# Fitting a nanobody to a helical mycobacterial surface

How do you grip a surface that is both oily and charged? That is the problem posed by our target, a DUF222 domain-containing protein from Mycobacterium. Its helices present leucines and aromatic rings among acids and bases, and covering the first group risks stripping water from the second.

Here is the target: MEQLLKRVEKGSQVRGSDDDRVLEELKLHRDATPEGDLRSALAWLCNAQSRITSSPTTAHSREVLLAAYEVKRILATAGGTRR

And here is our starting binder, a nanobody: QVQLQESGGGLVQAGGSLRLSCAASGNISSIDAMGWYRQAPGKERELVASIFTAGYIRYADSVKGRFTISRDNAKNTVYLQMNSLKPEDTAVYYCAAFDIDLYEGVTFGGVEYLYWGQGTQVTVSS

Backbone model:
């Protein structure tokens, strides 16, 4: 997951054919995730990534980064108790 | 710069309701999300609810079904409707705003890159 999110963030700087592969990997993670906050955030990220592959605009790129950030926030909370 | 002004805190009996408001001013066109955090004495600050301009909403598990976040885009104001309040909801509630352009890298929690209000006290008596 962490390496995949880094590819999402890097893709916001460089558009290319990797965007379709990133989307397919994100869908696999979403489908493997139990219902809850993480699955909902991954669904949002999949939807945002899908829009960028068909229509790469600044607004769509920004939404991908926001959804990726939300996934990271949830993972940080679920990864354990941190002070 | 962005300034956040909370209002609506106070003392309420358990089972009661409060509505918090947070008005944003300044360079508000850059705000991507707004939300509410809370901190009880001796505890870490925790997310209560957040709302993104794209419409994505998240709630803490402890408040789902009782709290509702909403946004008035025309006023750049977010609201937290808090129903069925419990003593464990007692905390200082902070409004926060997120601008991803201020984000310098990936960090867990993300709190150091948020704009913060001064906080409003909510006290729920048993």
């Amino acid at each position: 997951m962490e390496q995949l999110l880094k590819r999402v963030e890097k893709g916001s700087q460089v558009r290319g054919s990797d965007d379709d592969r990133v989307l397919e990997e994100l869908k696999l993670h979403r489908d493997a995730t139990p219902e809850g906050d993480l699955r909902s955030a991954l669904a949002w990220l999949c939807n945002a990534q899908s829009r960028i592959t068909s229509s790469p605009t600044t607004a769509h790129s920004r939404e991908v980064l926001l959804a990726a950030y939300e996934v990271k926030r949830i993972l940080a909370t679920a990864g354990g108790t941190r002070r | 710069q962005v300034q956040l002004q909370e209002s609506g805190g106070g003392l309420v009996q358990a089972g009661g309701s409060l509505r918090l408001s947070c008005a944003a001013s300044g360079n508000i066109s850059s705000i991507d999300a707004m939300g509410w955090y809370r901190q009880a004495p001796g505890k870490e600050r925790e997310l209560v609810a957040s709302i993104f301009t794209a419409g994505y909403i998240r709630y803490a598990d402890s408040v789902k079904g009782r709290f509702t976040i909403s946004r008035d885009n025309a006023k750049n104001t977010v609201y937290l409707q808090m129903n069925s309040l419990k003593p464990e909801d007692t905390a200082v509630y902070y409004c926060a705003a997120f601008d991803i352009d201020l984000y310098e890298g990936v960090t867990f929690g993300g709190v150091e890159y948020l704009y913060w209000g001064q906080g409003t006290q909510v006290t729920v008596s048993s």

Nothing here comes from the bench: every structure and every change in binding is a model's prediction. Residues are numbered sequentially along each chain, not by an antibody convention. Every replacement is in the binder, and we compare each design with the template, the best design so far.

## 1. S30->D + F52->Y + Y56->V

We begin in the binding loops. In CDR1, S30 grazes target R62. In CDR2, F52 lies against target W44, L66 and E70, and Y56 against target A41, W44 and E70.

With these replacements, the complex is predicted to form far less readily. No reliable pose emerges. Valine may be too small to stand in for a ring, but we cannot separate the three changes.

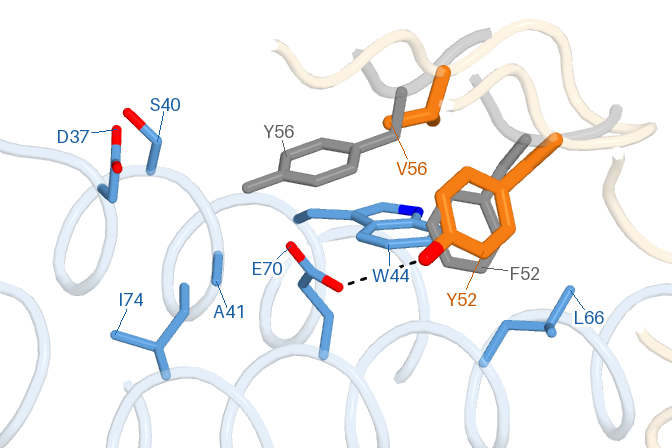
F52->Y and Y56->V near target W44, L66 and E70, with old side chains gray, new ones orange and target residues blue. In every panel, a dashed line is a polar contact in that particular model; the text goes by what most predictions agree on, which may be fewer bonds.

## 2. F98->L + I100->L + T107->G

Now to CDR3, where F98 contacts target L66 and Y69, I100 contacts target R62, L65 and L66, and T107 has no steady partner.

The model expects essentially unaltered binding, so the template stays. L98 only brushes target L66, while L100 keeps isoleucine's partners and adds target Y69. Binder V111 also reaches that tyrosine, but F108 leaves target A76. Gains and losses may simply cancel.

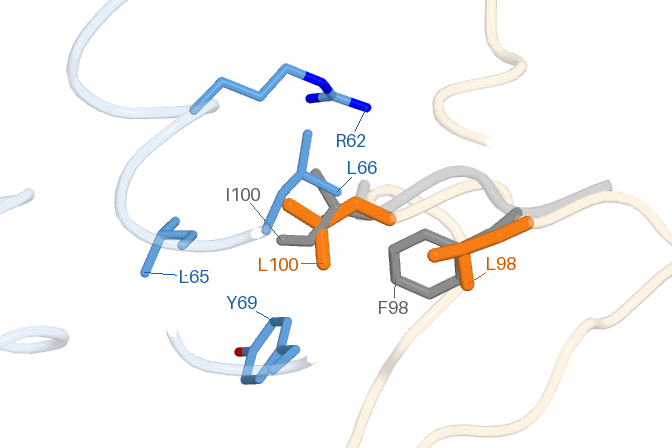
I100->L and F98->L beside target L65, L66 and Y69.

## 3. D32->Y + F52->Y + A54->D + V106->E

D32, in CDR1, forms a salt bridge with target R62 and touches target L66. F52 sits against target W44, A54 against target E63, and V106, in CDR3, has no regular contact.

The modelled interface is plausibly much less stable, with no dependable pose. Removing a salt bridge and placing an acid beside a glutamate are both suspects.

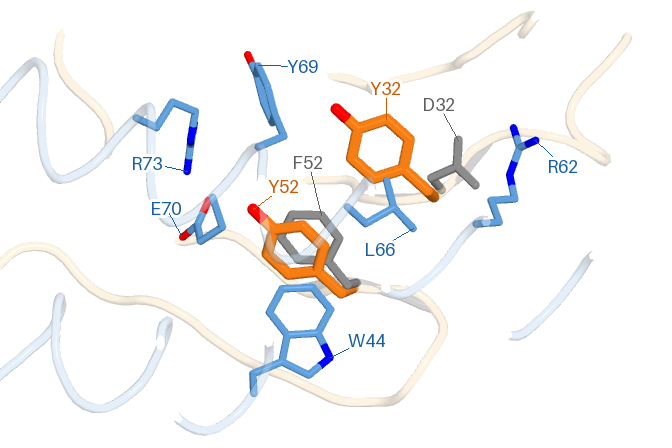
F52->Y and D32->Y laid onto the template's pose, near target W44, R62 and E70.

## 4. D32->P

Here only the aspartate that pairs with target R62 changes.

Think of D32->P as a predicted downgrade to binding. The model cannot place the binder with confidence. Proline has no charge to offer the arginine and also constrains the backbone, and either could matter.

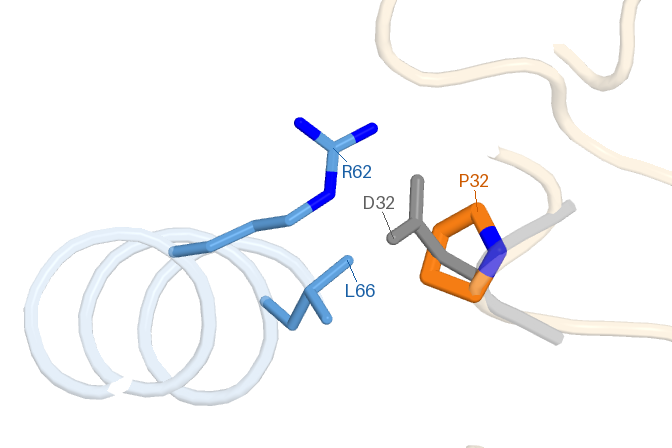
D32->P laid onto the template's pose, beside target R62 and L66.

## 5. I100->Q

I100 rests on target L65, L66 and R62.

Versus the template, I100->Q is predicted to bind far worse, and no convincing pose remains. An amide pressed against leucines gives up water without finding hydrogen-bond partners, which probably makes it a poor fit here.

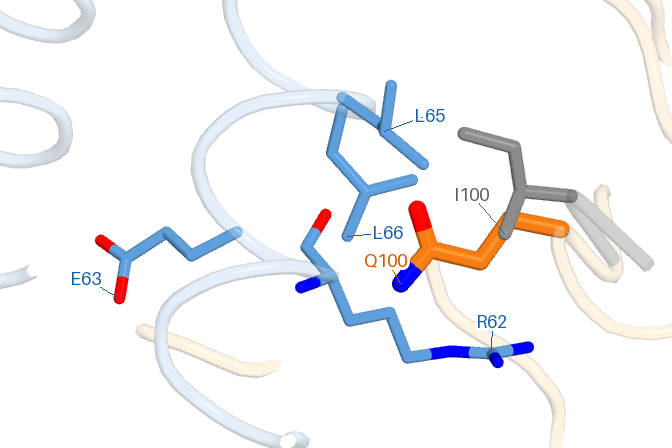
I100->Q laid onto the template's pose, by target R62, L65 and L66.

## 6. S50->W + A54->R + R58->D + I100->Y

In CDR2, S50 skims target E70 and R73, and A54 touches target E63. R58 forms salt bridges with target D37 and E70, contacts target I74 and lies near the like-charged target R73. I100 covers the target's leucines.

Predicted affinity drops sharply, and the pose is unresolved. A charge reversal facing two acids could be responsible, as could crowding by three larger side chains.

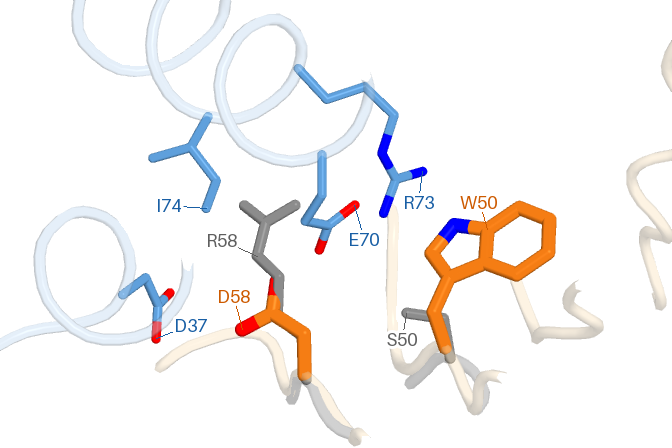
R58->D and S50->W laid onto the template's pose, near target D37, E70 and R73.

## 7. F52->Y

This replacement adds one hydroxyl to the ring lying against target W44, L66 and E70.

If the binder takes F52->Y alone, the complex is predicted to form more readily, and we have a new template. Y52 keeps those contacts and hydrogen-bonds to target E70. Binder Y56 gains contact with target S40 and a hydrogen bond to the backbone of target A41. Tyrosine seems to serve both the oily and the charged neighbors. Notice that designs 1 and 3 contained it too, so their other replacements probably masked its benefit.

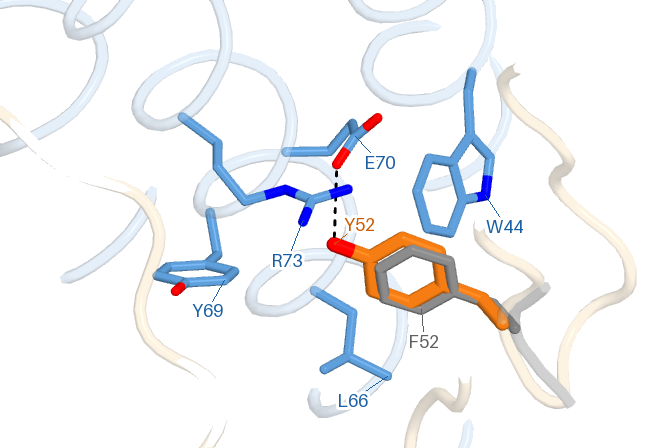
F52->Y among target W44, L66 and E70.

## 8. Y56->W + R58->F + Y103->L

Y56 now lies against target S40, A41, W44 and E70. R58 pairs with target E70 and touches target D37 and I74. Y103, in CDR3, rests on target Y69.

Given these replacements, the model expects about the same binding, and we keep the template. W56 hydrogen-bonds to target S40 and extends to target I74. F58 contacts target D37 and R73, and L103 stays on target Y69. Extra packing may offset the lost salt bridge.

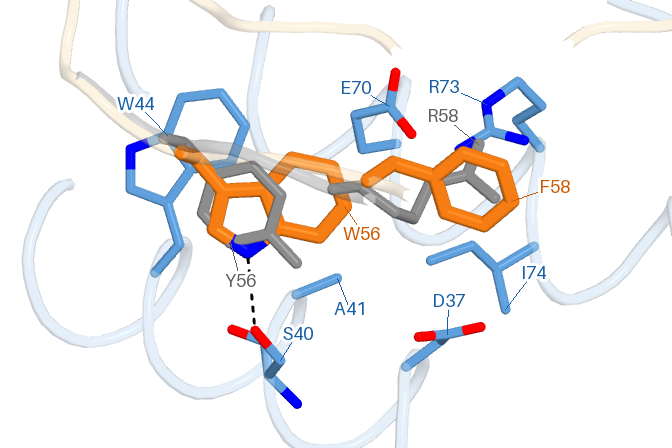
Y56->W and R58->F near target D37, S40, W44 and R73.

## 9. Y56->R

Y56 covers target W44 and its neighbors, including E70, and hydrogen-bonds to the backbone of target A41.

After Y56->R, the computed interface is plausibly far less stable, with no trustworthy pose. Arginine could in principle pair with the glutamate, but a flexible, charged chain apparently cannot substitute for the ring.

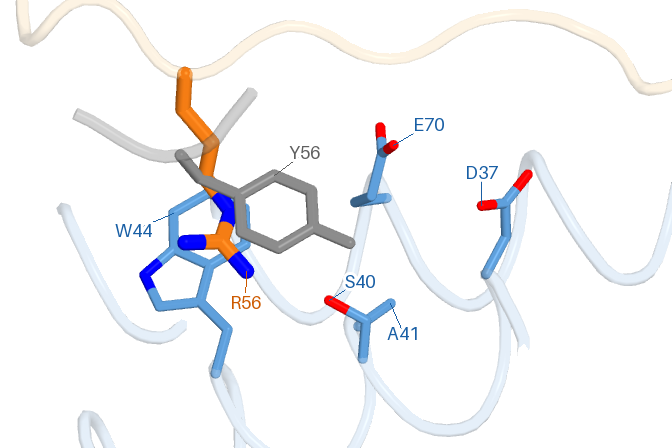
Y56->R near target S40, A41, W44 and E70.

## 10. S30->N + Y56->L + G110->E + V111->L

S30 sits at the edge of target R62, and Y56 against target W44. In CDR3, G110 has no lasting contact, while V111 touches target R73.

Think of this set as a large predicted downgrade. The model settles on no pose. Losing the ring at 56 would fit design 9, though the other replacements may contribute.

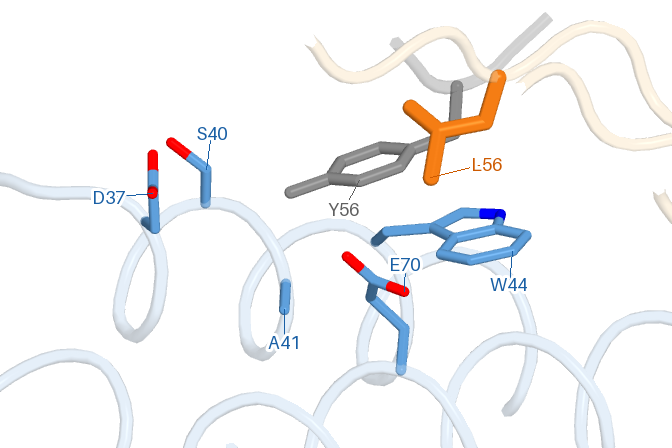
Y56->L near target A41, W44 and E70.

## 11. Y52->H + F98->K + D101->N

Y52 contacts target W44 and L66 and hydrogen-bonds to target E70. F98 lies on target L66 and Y69, and D101, in CDR3, forms a salt bridge with target R62.

Against the template, this design is predicted to bind much worse, with no clear pose. It brings a charge to a hydrophobic patch, removes an ion pair and shrinks a ring, and any of these could be costly.

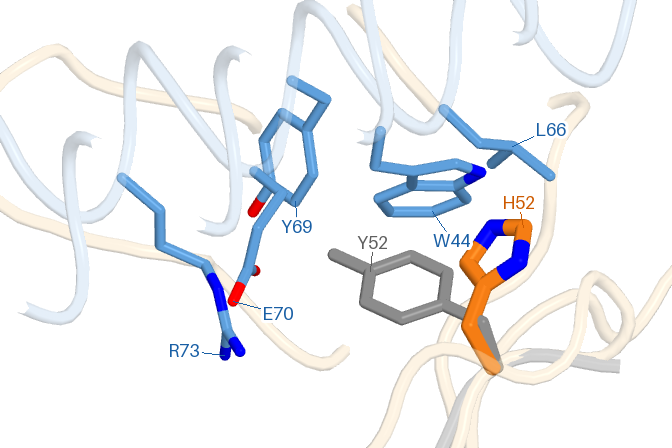
Y52->H laid onto the template's pose, near target W44, L66 and E70.

## 12. Y56->H + I100->L + V106->L

Y56 contacts target S40, A41, W44 and E70, and I100 contacts target R62, L65 and L66. V106 still has no steady partner.

With these replacements, predicted affinity increases, and all three enter the template. H56 loses target A41 but keeps the other partners, L100 matches isoleucine's contacts, and L106 finds nothing steady. Binder Y52 and E112 gain contact with target Y69. That may help, but the contacts do not reveal which replacement is responsible.

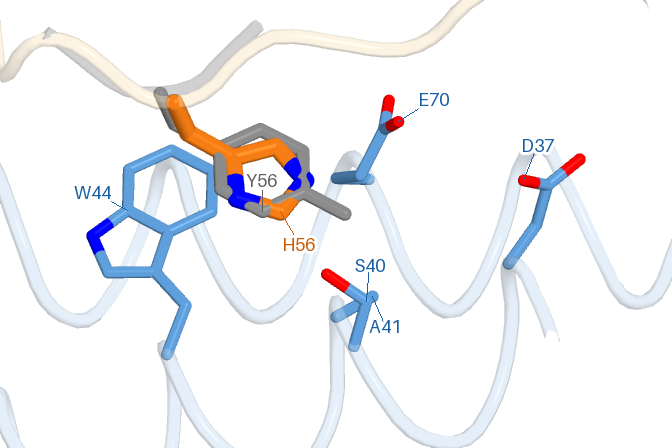
Y56->H beside target S40, W44 and E70.

## 13. Y52->E + F98->D + D101->K

Y52 now hydrogen-bonds to both target E70 and R73. F98 covers target L66 and Y69, and D101 pairs with target R62.

If the binder takes these replacements, the complex is expected to form far less readily. No credible pose appears. Two rings become acids on a largely hydrophobic surface, and a lysine faces an arginine, so we have several likely causes.

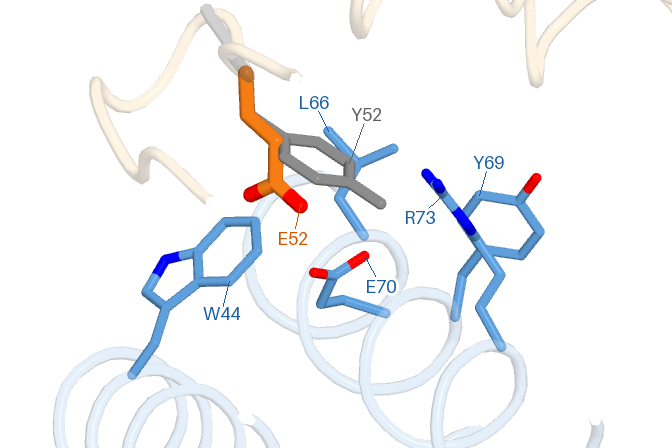
Y52->E laid onto the template's pose, near target W44, E70 and R73.

## 14. H56->Y + F98->L + F108->Y + Y113->F

H56 touches target S40, W44 and E70, and F98 touches target L66 and Y69. Neither F108 nor Y113, both in CDR3, holds a steady contact in this template.

The model expects improved binding, and this design becomes the template. Y56 hydrogen-bonds to target S40 and the backbone of target A41. L98 keeps target Y69, F113 settles on target Y69 and R73, and Y108 remains free.

Elsewhere in the binder, L100 trades target R62 for Y69, E112 leaves that tyrosine, and the backbones of L106 and G109 hydrogen-bond to target K72. CDR3 seems to seat better, though no single replacement can take the credit.

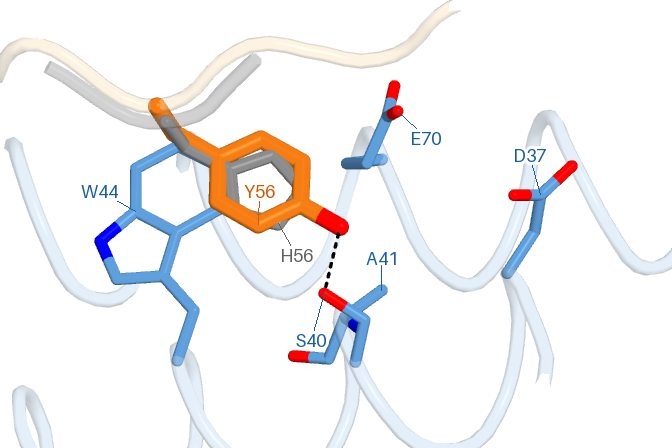
H56->Y beside target S40, A41, W44 and E70.

## 15. L106->V

In this template, L106 lies against target E9, A68 and Y69, and its backbone hydrogen-bonds to target E9 and K72.

After L106->V, the predicted interface is plausibly much less stable. Valine keeps only target Y69. Binder Y37 and S50 lose hydrogen bonds to target R73, although Y52 and V111 gain them. Earlier templates managed with valine, so leucine's longer reach probably matters for this particular arrangement of the loop.

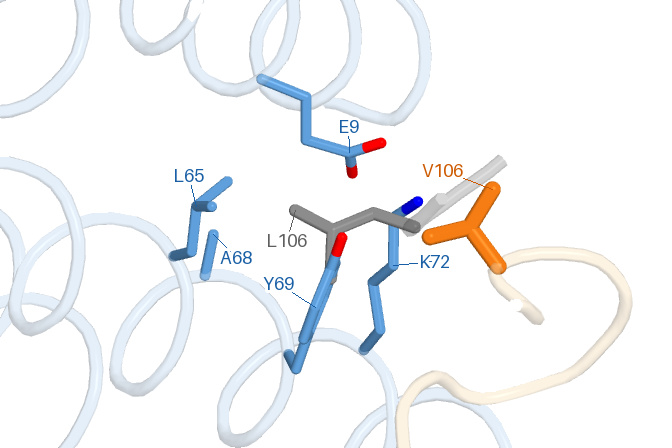
L106->V near target E9, A68, Y69 and K72.

## 16. D101->F

D101 is one of three binder aspartates paired with target R62, alongside D32 and D99.

Think of D101->F as a downgrade to modelled binding. The ring does pack against target R62 and L65, but the salt bridge from binder D99 disappears too, and L106 loses target E9. New packing apparently fails to repay the lost charge pairing.

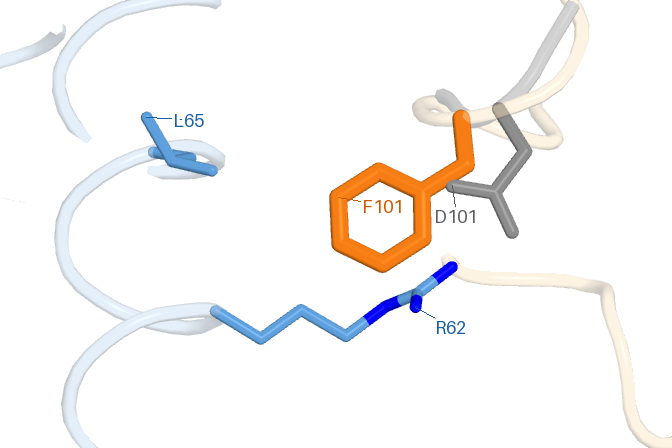
D101->F beside target R62 and L65.

## 17. Y52->L + Y56->L + V111->S + F113->D

Y52 and Y56 both contact target W44 and E70. V111 lies against target K72, R73 and A76, with a backbone hydrogen bond to target Y69. F113 covers target Y69 and R73.

Versus the template, predicted binding is far worse, and the pose is uncertain. Three rings and the tyrosines' hydroxyls vanish together, probably removing too much of the interface.

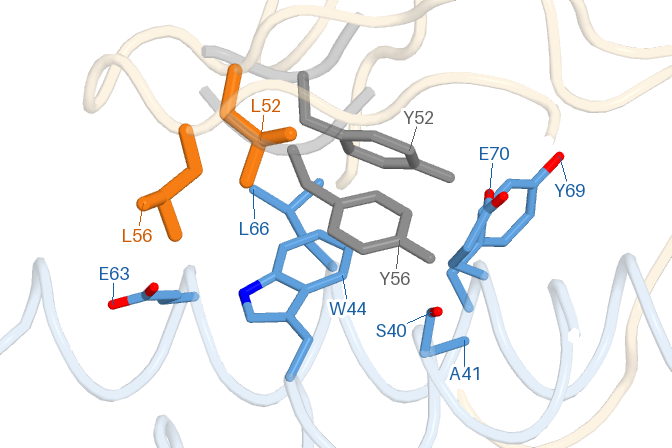
Y52->L and Y56->L near target S40, W44, L66 and E70.

## 18. D32->Y + S50->A + Y52->K + G110->P

D32 pairs with target R62, S50 hydrogen-bonds to target R73, and Y52 to target E70. G110 only brushes target Y69 and K72.

Here, computed affinity falls steeply, with no reliable pose. The changes at 32 and 52 remove interactions that looked useful earlier, and proline may distort CDR3, but their effects are entangled.

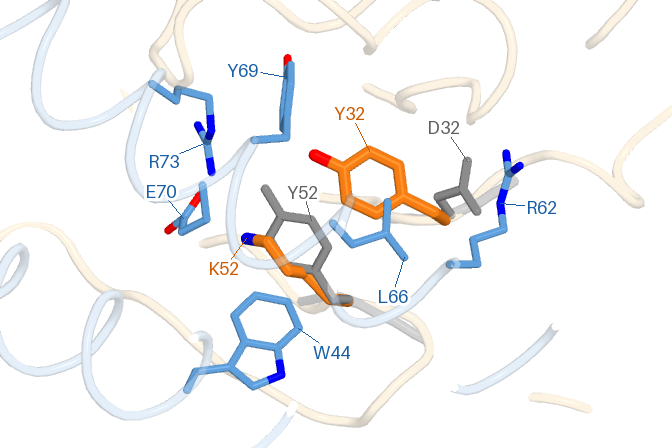
Y52->K and D32->Y laid onto the template's pose, near target W44, R62 and E70.

## 19. L100->F

L100 nestles against target L65, L66 and Y69.

If the binder takes L100->F, the complex is predicted to form far less readily, and the model finds no convincing pose. Phenylalanine is hydrophobic too, so shape is the likely problem. Leucine and isoleucine fit, while a rigid ring may be too bulky.

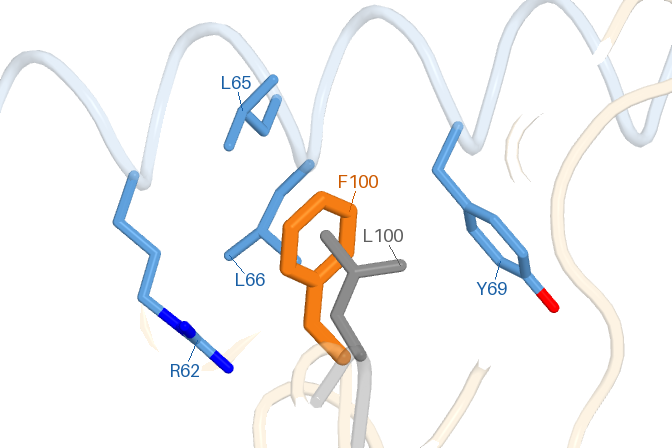
L100->F laid onto the template's pose, beside target L65, L66 and Y69.

## What this target wants

The best overall is design 14, which has a confidently modelled interface and is predicted to bind far better than the start. It carries F52->Y + F98->L + I100->L + V106->L + F108->Y + Y113->F, with position 56 back at its original tyrosine.

Here is its sequence: QVQLQESGGGLVQAGGSLRLSCAASGNISSIDAMGWYRQAPGKERELVASIYTAGYIRYADSVKGRFTISRDNAKNTVYLQMNSLKPEDTAVYYCAALDLDLYEGLTYGGVEFLYWGQGTQVTVSS

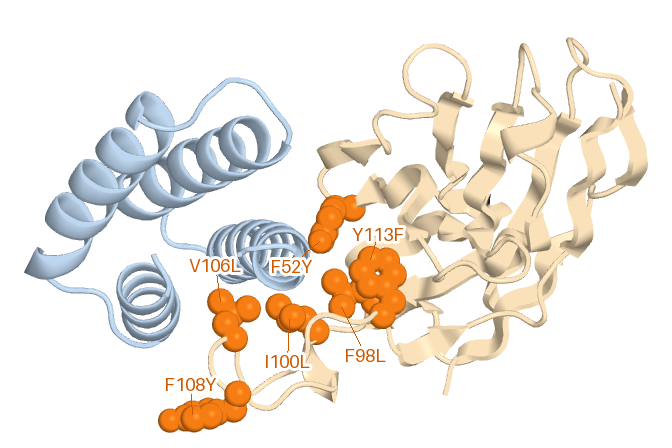
The whole final complex, with the target pale blue, the binder pale orange and side chains that differ from the start as orange spheres.

So what do the predictions favor? In CDR2, they favor rings that can also hydrogen-bond, set against target W44 and E70. Tyrosine beats phenylalanine at binder position 52. Position 56 accepts tyrosine and, alongside other replacements, tryptophan or histidine.

In CDR3, they favor aliphatic side chains of the proper size: leucine or isoleucine at 100, against target L65 and L66, and leucine at 106, reaching target E9 and A68. Binder L98, V111 and F113 extend the packing across target Y69 and R73, though their individual worth is untested. Around target R62, they favor keeping the binder's aspartates at 32, 99 and 101, with direct support for the first and last.

The predictions argue against giving up the ring at 56, putting an amide or a bulky ring at 100, shortening 106, or trading those aspartates for hydrophobic residues. They favor a binder that covers the oily patch closely and gives the surrounding charges a partner.